Mutational analysis of a minibinder against V-type proton ATPase subunit E

The target was V-type proton ATPase subunit E from unclassified Elusimicrobiota.

Target sequence (possibly one domain of the protein): MALQDIINKIKSDAELQSKQIEQSAVEERNRIINEAKQKGEEVYREIISKNEEKIKQERNRQLVFAGIESNKEILREKNRWLDESFKSSFEKIKSLTEGEYREFLKKLIINVVESGSEELVLAEEDYNKFGKKLLDEINKELKNGNLKLSSGKLDKGFILREGKREKNCTFDALFSNLREQIETEVAKKLFE

Starting binder sequence: MSRRRRQRRRFRRFIRQLFAALDRAESREEVVEAITRFYLVYLQALADGLDPGELFREARRER

Predicted starting complex, target first:
């Protein structure tokens, strides 16, 4: 075997080994780059998903808050409208003639009197206009009528007192009692 | 039937008619008019020696 053939064999083997080392290095580099890209994509998707969830949660909180504020405003307007409707009706009741009003008072007082010696408290205006006449009529119709007359701080109706007992028949009290009886039906009609 | 029972029945019938009028109401003014009539019936029942709260509850049950 010639010396030149041995030298060529050594060079060829070294070149082949160099190419194999380079090829392996390129493959390892590509593997590392691809793993880094895949991990980067996973982190990117996680960040986007978490941010999308945060945005969705914030939007839901804003919608719930807006709904709560809207419901509060609706409730305030319903209550105002309800109050105004009952107030308007109360003002219409005040349109009773003086004759109708006195006849109502007389009938109700006679029905509520027990002993016949109670204190009848009228509104100051009613006391001054017709209090004595009304009292005299009632005492005449009662079997043992001896009611006492006074005036007090009320608008319409009366209060009947004897000792510690008091019967509140003011229109404000009667109006409040009626409202309790029908408020649900009126509220339902006005808003539902 | 006694006079008192007949009177109570008349009040309950009228109250039911007022509930029906409220149901048919198409304006705020009609609602206010119905409430006004409820007040007058309430006052009249008191003047006649009746318990209006009881009459309203009974009429509501008969609807």
């Amino acid at each position: 075997m010639a010396l030149q053939d041995i030298i060529n064999k050594i060079k060829s083997d070294a070149e082949l080994q160099s190419k194999q080392i380079e090829q392996s290095a390129v493959e390892e580099r590509n593997r590392i780059i691809n793993e880094a890209k895949q991990k980067g994509e996973e982190v990117y998707r996680e960040i986007i998903s978490k941010n999308e969830e945060k945005i969705k949660q914030e939007r839901n909180r804003q919608l719930v808050f807006a709904g709560i504020e809207s419901n509060k405003e609706i409730l305030r307007e319903k209550n105002r409208w309800l109050d105004e409707s009952f107030k308007s009706s109360f003002e219409k009741i005040k349109s009773l003639t003086e004759g109708e009003y006195r006849e109502f008072l007389k009938k109700l007082i006679i029905n509520v009197v027990e002993s016949g010696s109670e204190e009848l408290v009228l509104a100051e205006e009613d006391y001054n206009k017709f209090g004595k006449k009304l009292l005299d009529e009632i005492n005449k119709e009662l079997k043992n009528g001896n009611l006492k007359l006074s005036s007090g701080k009320l608008d319409k109706g009366f209060i009947l007192r004897e000792g510690k007992r008091e019967k509140n028949c003011t229109f404000d009290a009667l109006f409040s009692n009626l409202r309790e009886q029908i408020e649900t039906e009126v509220a339902k009609k006005l808003f539902e | 039937m006694s006079r008192r029972r007949r009177q109570r029945r008349r009040f309950r019938r009228f109250i039911r008619q007022l509930f029906a009028a409220l149901d048919r109401a198409e304006s705020r003014e009609e609602v206010v008019e119905a409430i006004t009539r409820f007040y007058l019936v309430y006052l009249q029942a008191l003047a006649d020696g009746l318990d209006p709260g009881e009459l309203f509850r009974e009429a509501r049950r008969e609807r």

All structures and binding outcomes described here were computed, and none was measured.

In trial 1, with R28E+F38Q, the binder was expected to bind less tightly than the starting design, which remained the baseline. Binder Arg28, in helix 2, had formed a salt bridge with target Glu84. Glutamate lost this pairing, although it hydrogen-bonded to target Trp81. Binder Phe38 had rested against target Leu178 and Ile182, whereas glutamine reached only Ile182. Either an acid near an acid or a polar group on a hydrophobic patch could have been responsible.

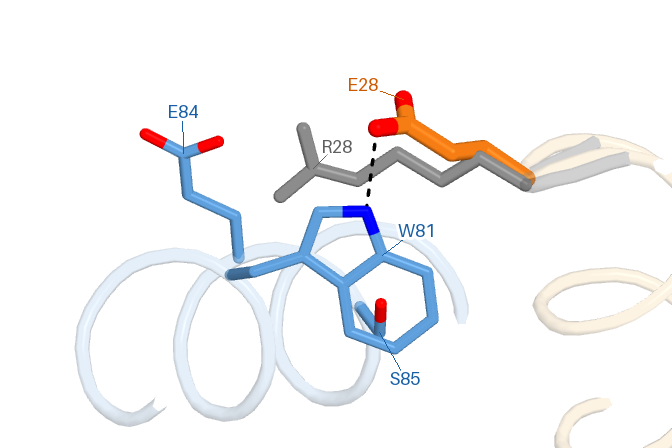
The R28E site with target Trp81, Glu84 and Ser85, showing the old side chain in gray, the new one in orange and target residues in blue. These views use one predicted model apiece and draw its polar contacts as dashes; a bond that most other predictions lack is treated as absent in the text.

In trial 2, with G53F, the binder was predicted to grip the target about as well as the baseline. Binder Gly53, in helix 3, had only grazed target Gln181, while phenylalanine lay against both Asn177 and Gln181. Contacts shifted elsewhere, and losses such as that between binder Phe38 and target Leu178 may have offset the added surface. The mutation was not kept.

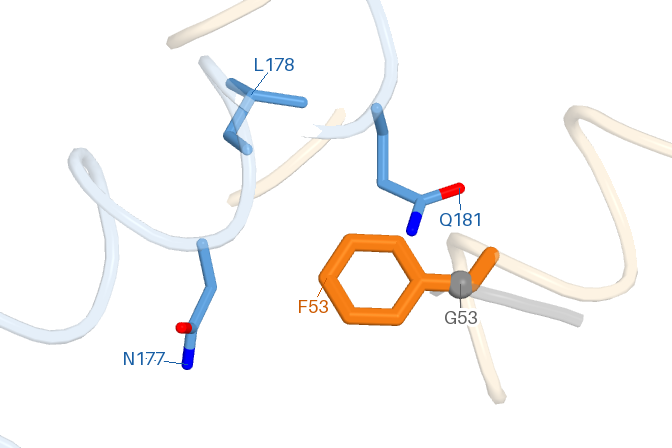
The G53F site with target Asn177, Leu178 and Gln181.

In trial 3, engineered into the baseline, E33K+R60W loosened predicted binding. Reversing the charge of binder Glu33, in helix 2, removed its salt bridge with target Lys92. In helix 3, binder Arg60 had hydrogen-bonded to the backbone of target Gln181 and paired with Glu185. Tryptophan touched and hydrogen-bonded to Glu185 but offered no complementary charge. Backbone hydrogen bonds from binder Asp23 and Ala25 to target Lys189 also disappeared. The cost could not be assigned to either mutation, and both were discarded.

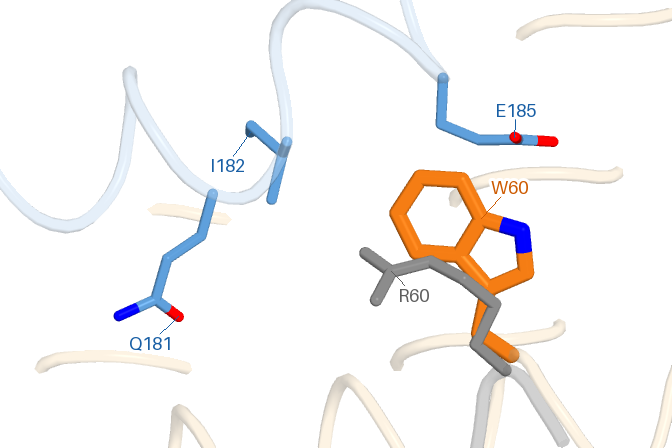
The R60W site with target Gln181, Ile182 and Glu185.

In trial 4, the modelled interface of the L43V variant bound better. Binder Leu43, in helix 2, had contacted target Phe104 and Phe171, and the shorter valine retained only Phe104. Nearby, binder Tyr39 took over contact with target Leu174 from binder Tyr42, and a backbone hydrogen bond to target Ser89 passed from binder Val32 to Thr36. The gain may therefore have come from a resettling of the helix in this sequence context. This variant became the baseline.

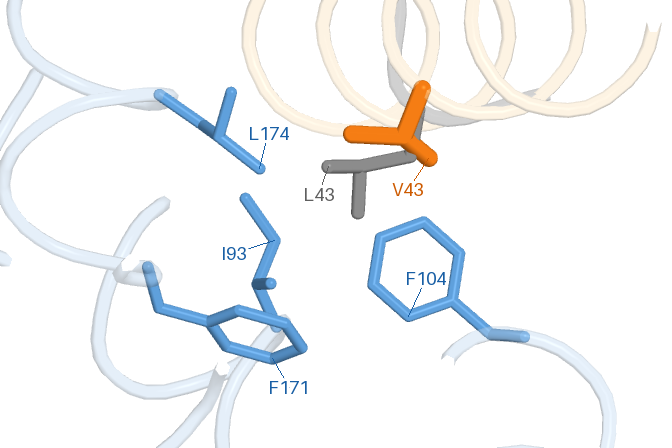
The L43V site with target Ile93, Phe104, Phe171 and Leu174.

In trial 5, the A25G+F56R variant was predicted to lose a great deal of affinity. Binder Ala25, in the loop after helix 1, had made a backbone hydrogen bond to target Lys189, and binder Phe56, in helix 3, had covered target Leu178, Gln181 and Ile182. The variant could not be placed reliably on the target, so its contacts were unknown. Glycine may have loosened the loop, and arginine would have brought a charge to a largely hydrophobic site. Neither was retained.

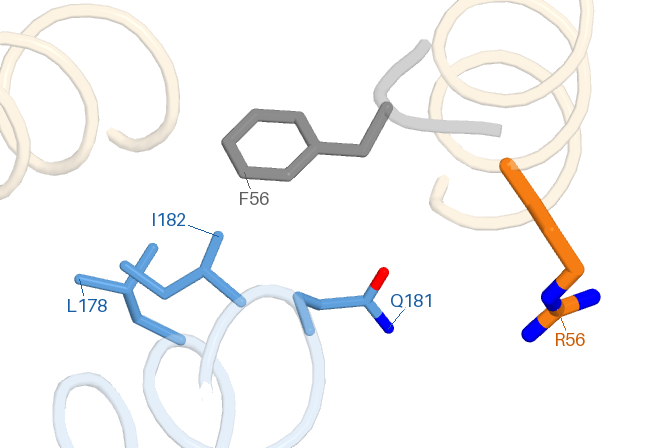
The F56R site with target Leu178, Gln181 and Ile182, with the variant superimposed on the earlier design's pose.

In trial 6, with L22R+R63P, the binder was expected to bind far less tightly. Binder Leu22, in helix 1, had nestled among target Glu185, Val186 and Lys189, while the binder's terminal Arg63 had formed a salt bridge with Glu185. No dependable binding geometry emerged for the variant. Proline could not have supplied that charge pairing, and arginine at position 22 plausibly sat poorly beside a valine and a lysine, but the effects were not separated. The baseline was unchanged.

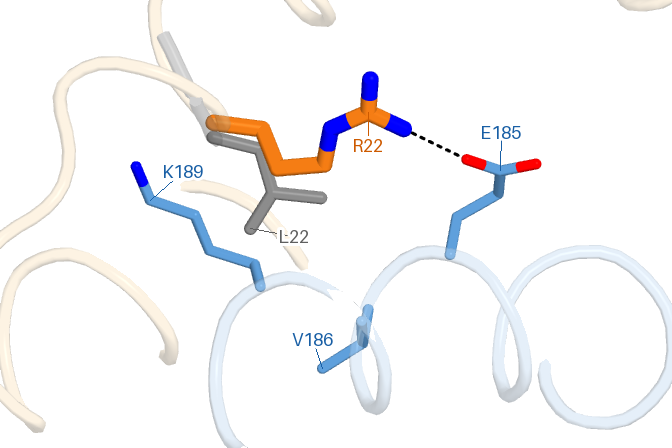
The L22R site with target Glu185, Val186 and Lys189.

In trial 7, with Q7L+Y39F, the binder was computed to grip the target better. Binder position 7, in helix 1, made no lasting contact as either residue. Binder Tyr39, in helix 2, had been surrounded by target Ile93, Leu174, Phe175 and Leu178, and phenylalanine kept these neighbours while adding Phe171. Removing a hydroxyl from this nonpolar pocket was the likelier explanation, although an indirect contribution from Q7L could not be excluded. Both mutations entered the baseline.

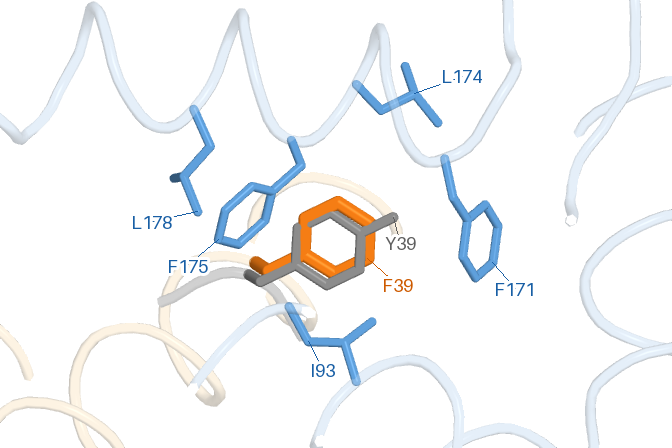
The Y39F site with target Ile93, Phe171, Leu174, Phe175 and Leu178.

In trial 8, introduced into the baseline, F19Y+V43L tightened predicted binding. Binder Tyr19, in helix 1, leaned on target Glu185 as phenylalanine had. Binder Val43 had by then been touching target Phe104 and Leu174, and the restored leucine touched Phe104 and Phe171. Hydrogen bonds appeared from binder Leu46 to target Asn111, through the backbone, and from binder Arg60 to target Gln181, while binder Asp48 lost a salt bridge with target Lys107. Because valine had been favored in trial 4, the result might have reflected Tyr19 or the altered surroundings created by binder Phe39. Both mutations were carried forward.

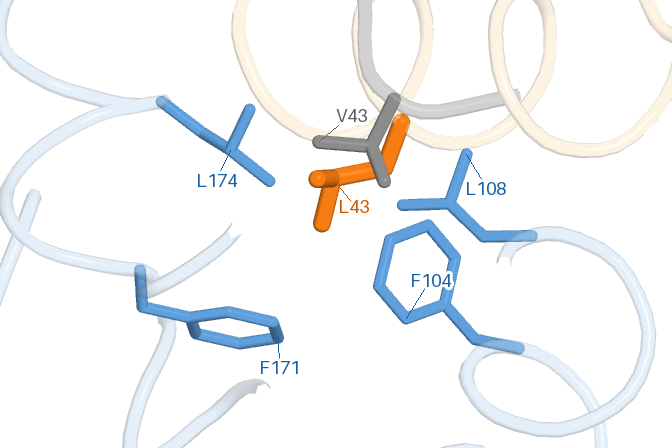
The V43L site with target Phe104, Leu108, Phe171 and Leu174.

In trial 9, the modelled interface of the F38M+R60K variant bound about as well as the baseline. Binder Met38 kept the contacts of phenylalanine with target Leu178 and Ile182, as a long, flexible nonpolar side chain might. Binder Lys60 exchanged arginine's hydrogen bonds to target Gln181 for a salt bridge with Glu185. The mutations were either both tolerated or mutually offsetting, and neither was adopted.

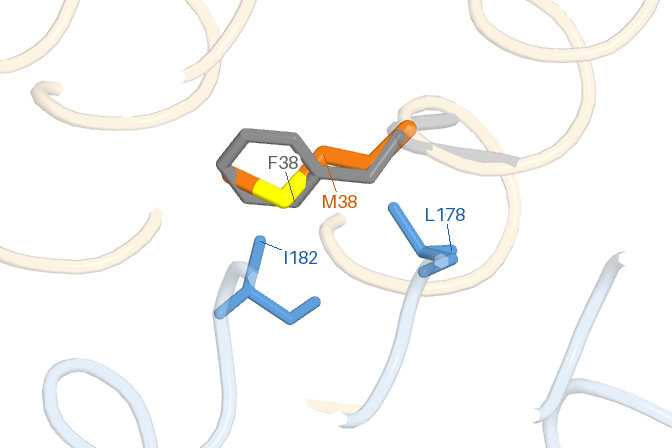
The F38M site with target Leu178 and Ile182.

In trial 10, the I35L variant was predicted to lose affinity. Binder Ile35, in helix 2, had bridged target Ser85, Phe86 and Ser89 and target Phe175, Ile182 and Val186. Leucine no longer reached Ser89, Phe175 or Ile182. Binder Asp23 and Ala25 also lost their backbone hydrogen bonds to target Lys189, although Asp23 gained a salt bridge there. Since the side chains are isomers, the site appeared sensitive to the position of the branch. Isoleucine was retained.

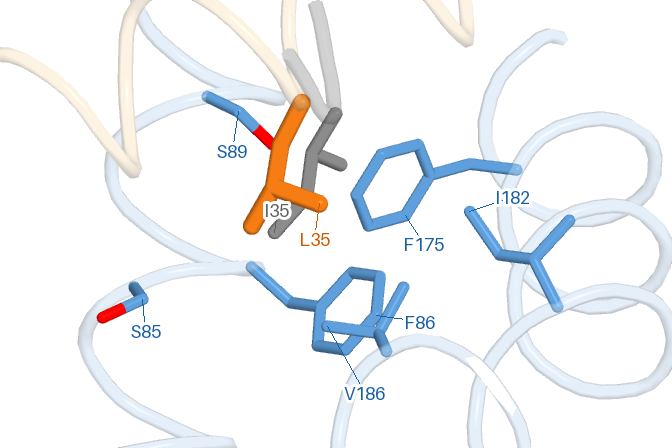
The I35L site with target Ser85, Phe86, Ser89, Phe175, Ile182 and Val186.

In trial 11, with L46F, the binder was expected to bind less tightly. Binder Leu46, in helix 2, had touched target Leu108 and Leu174 and made a backbone hydrogen bond to Asn111. Phenylalanine kept the nonpolar contacts and added target Val112 but lost the hydrogen bond, suggesting that the bulkier ring displaced the backbone. The mutation was dropped.

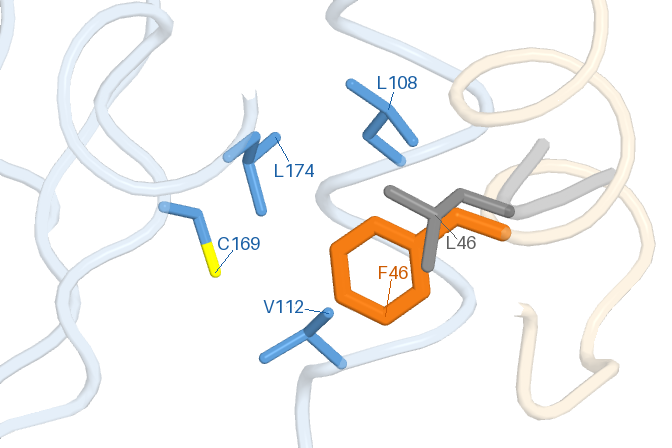
The L46F site with target Leu108, Val112, Cys169 and Leu174.

In trial 12, with E33L, the binder's predicted grip on the target was about the same. The salt bridge between binder Glu33 and target Lys92 vanished, and leucine found no stable partner. This pairing thus seemed dispensable, and the loss in trial 3 more likely arose from placing lysine near Lys92, from R60W, or from both. The baseline kept glutamate.

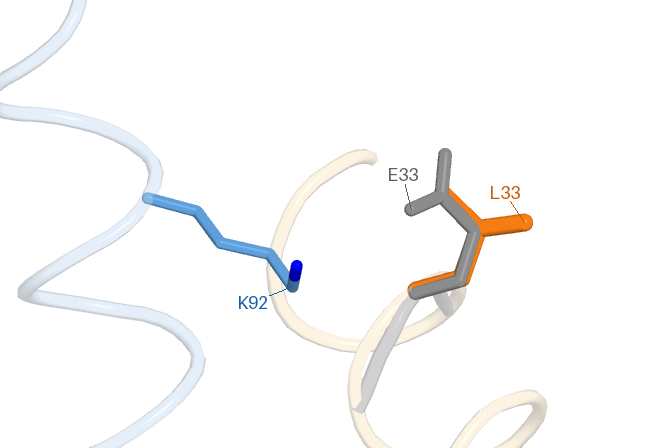
The E33L site with target Lys92.

In trial 13, engineered into the baseline, F38I loosened predicted binding. Binder Ile38 still touched target Leu178 and Ile182, but contacts were lost between binder Leu22 and target Glu185, binder Ile35 and target Ile182, and binder Tyr42 and target Asn177. The shorter, beta-branched side chain may have disturbed neighbouring packing more than methionine had. Phenylalanine stayed in place.

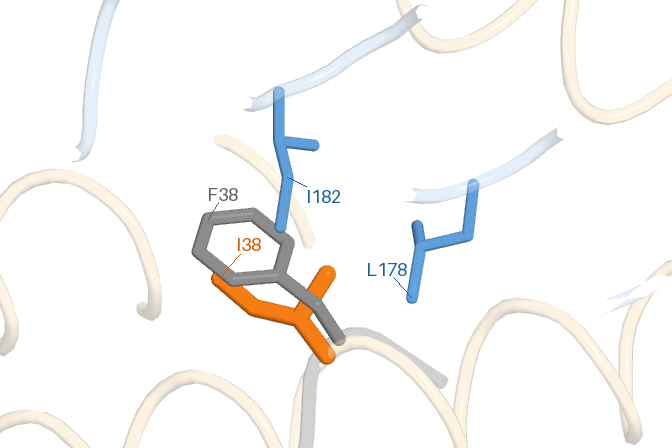
The F38I site with target Leu178 and Ile182.

In trial 14, the modelled interface of the A25K variant bound far worse. Binder Lys25 made no persistent contact, and the backbone hydrogen bonds from binder positions 23 and 25 to target Lys189 were lost. A new salt bridge from binder Asp23 to Lys189 evidently did not compensate. A long, positive side chain near the target lysine may have shifted the loop, although similar hydrogen bond losses had accompanied smaller penalties in trials 3 and 10, so the contacts did not fully explain the magnitude. The baseline stood.

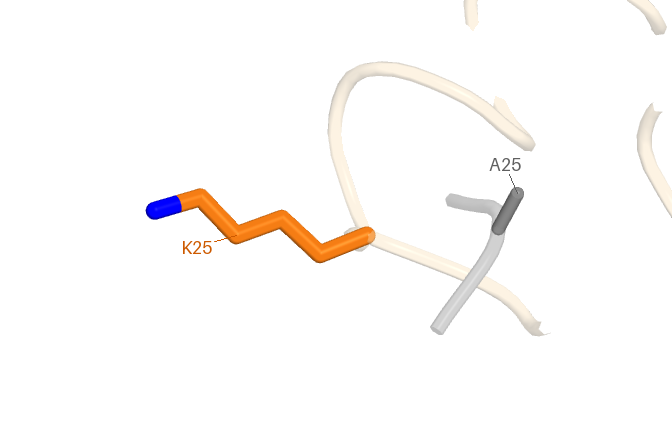
The A25K site, with the old binder superimposed on the new pose and no target residue near enough to be drawn.

In trial 15, the V31I+L43E variant was predicted to lose affinity. In helix 2, binder Ile31 kept valine's contact with target Leu190 and added Lys189. Binder Glu43 retained target Phe104 but lost Phe171, and binder Leu46 parted from target Leu108. Placing a carboxylate among aromatic residues was the more probable cause, though it was not tested alone. Both mutations were discarded.

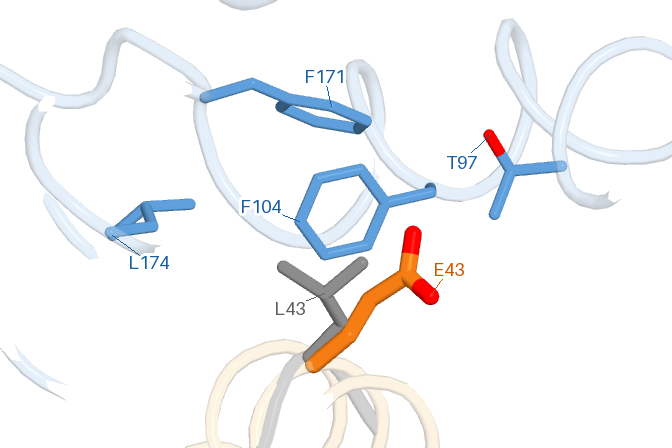
The L43E site with target Thr97, Phe104, Phe171 and Leu174.

The best design overall was that of trial 8, which carried Q7L+F19Y+Y39F, with position 43 returned to leucine. It was predicted to bind far better than the starting design, and its interface was modelled with confidence.

Final binder sequence: MSRRRRLRRRFRRFIRQLYAALDRAESREEVVEAITRFFLVYLQALADGLDPGELFREARRER

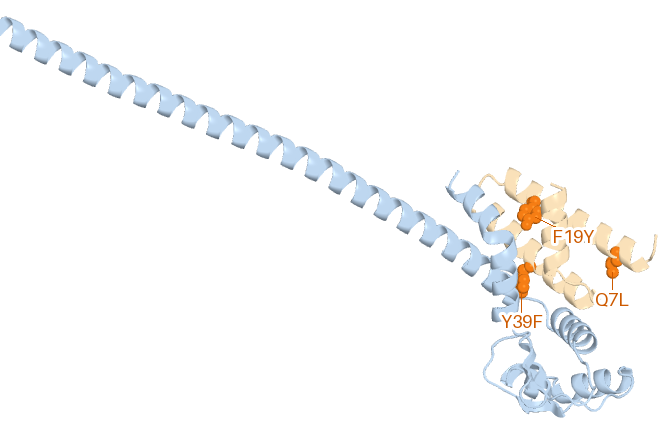
The final complex, with the target in pale blue, the binder in pale orange and the side chains that differ from the start as orange spheres.

Overall, the predictions favored a hydrophobic face on binder helix 2, closely fitted to the target's helices. It comprised isoleucine at 35, phenylalanine or possibly methionine at 38 against target Leu178 and Ile182, phenylalanine at 39 beside target Ile93 and Phe175, leucine or valine at 43 depending on context, and leucine at 46. Binder Leu22 and Phe56 flanked this face and appeared to need nonpolar side chains, although each was changed only in a pair. At the margins, the favored design had Tyr19 against target Glu185, a small Ala25 in the loop engaging target Lys189, and basic residues at 28, 60 and 63 facing target Glu84, Gln181 and Glu185. Leucine at binder position 33 and phenylalanine at 53 made little difference. The predictions disfavored variants with charged or polar residues at the hydrophobic positions, leucine at 35, isoleucine at 38, phenylalanine at 46 or lysine at 25.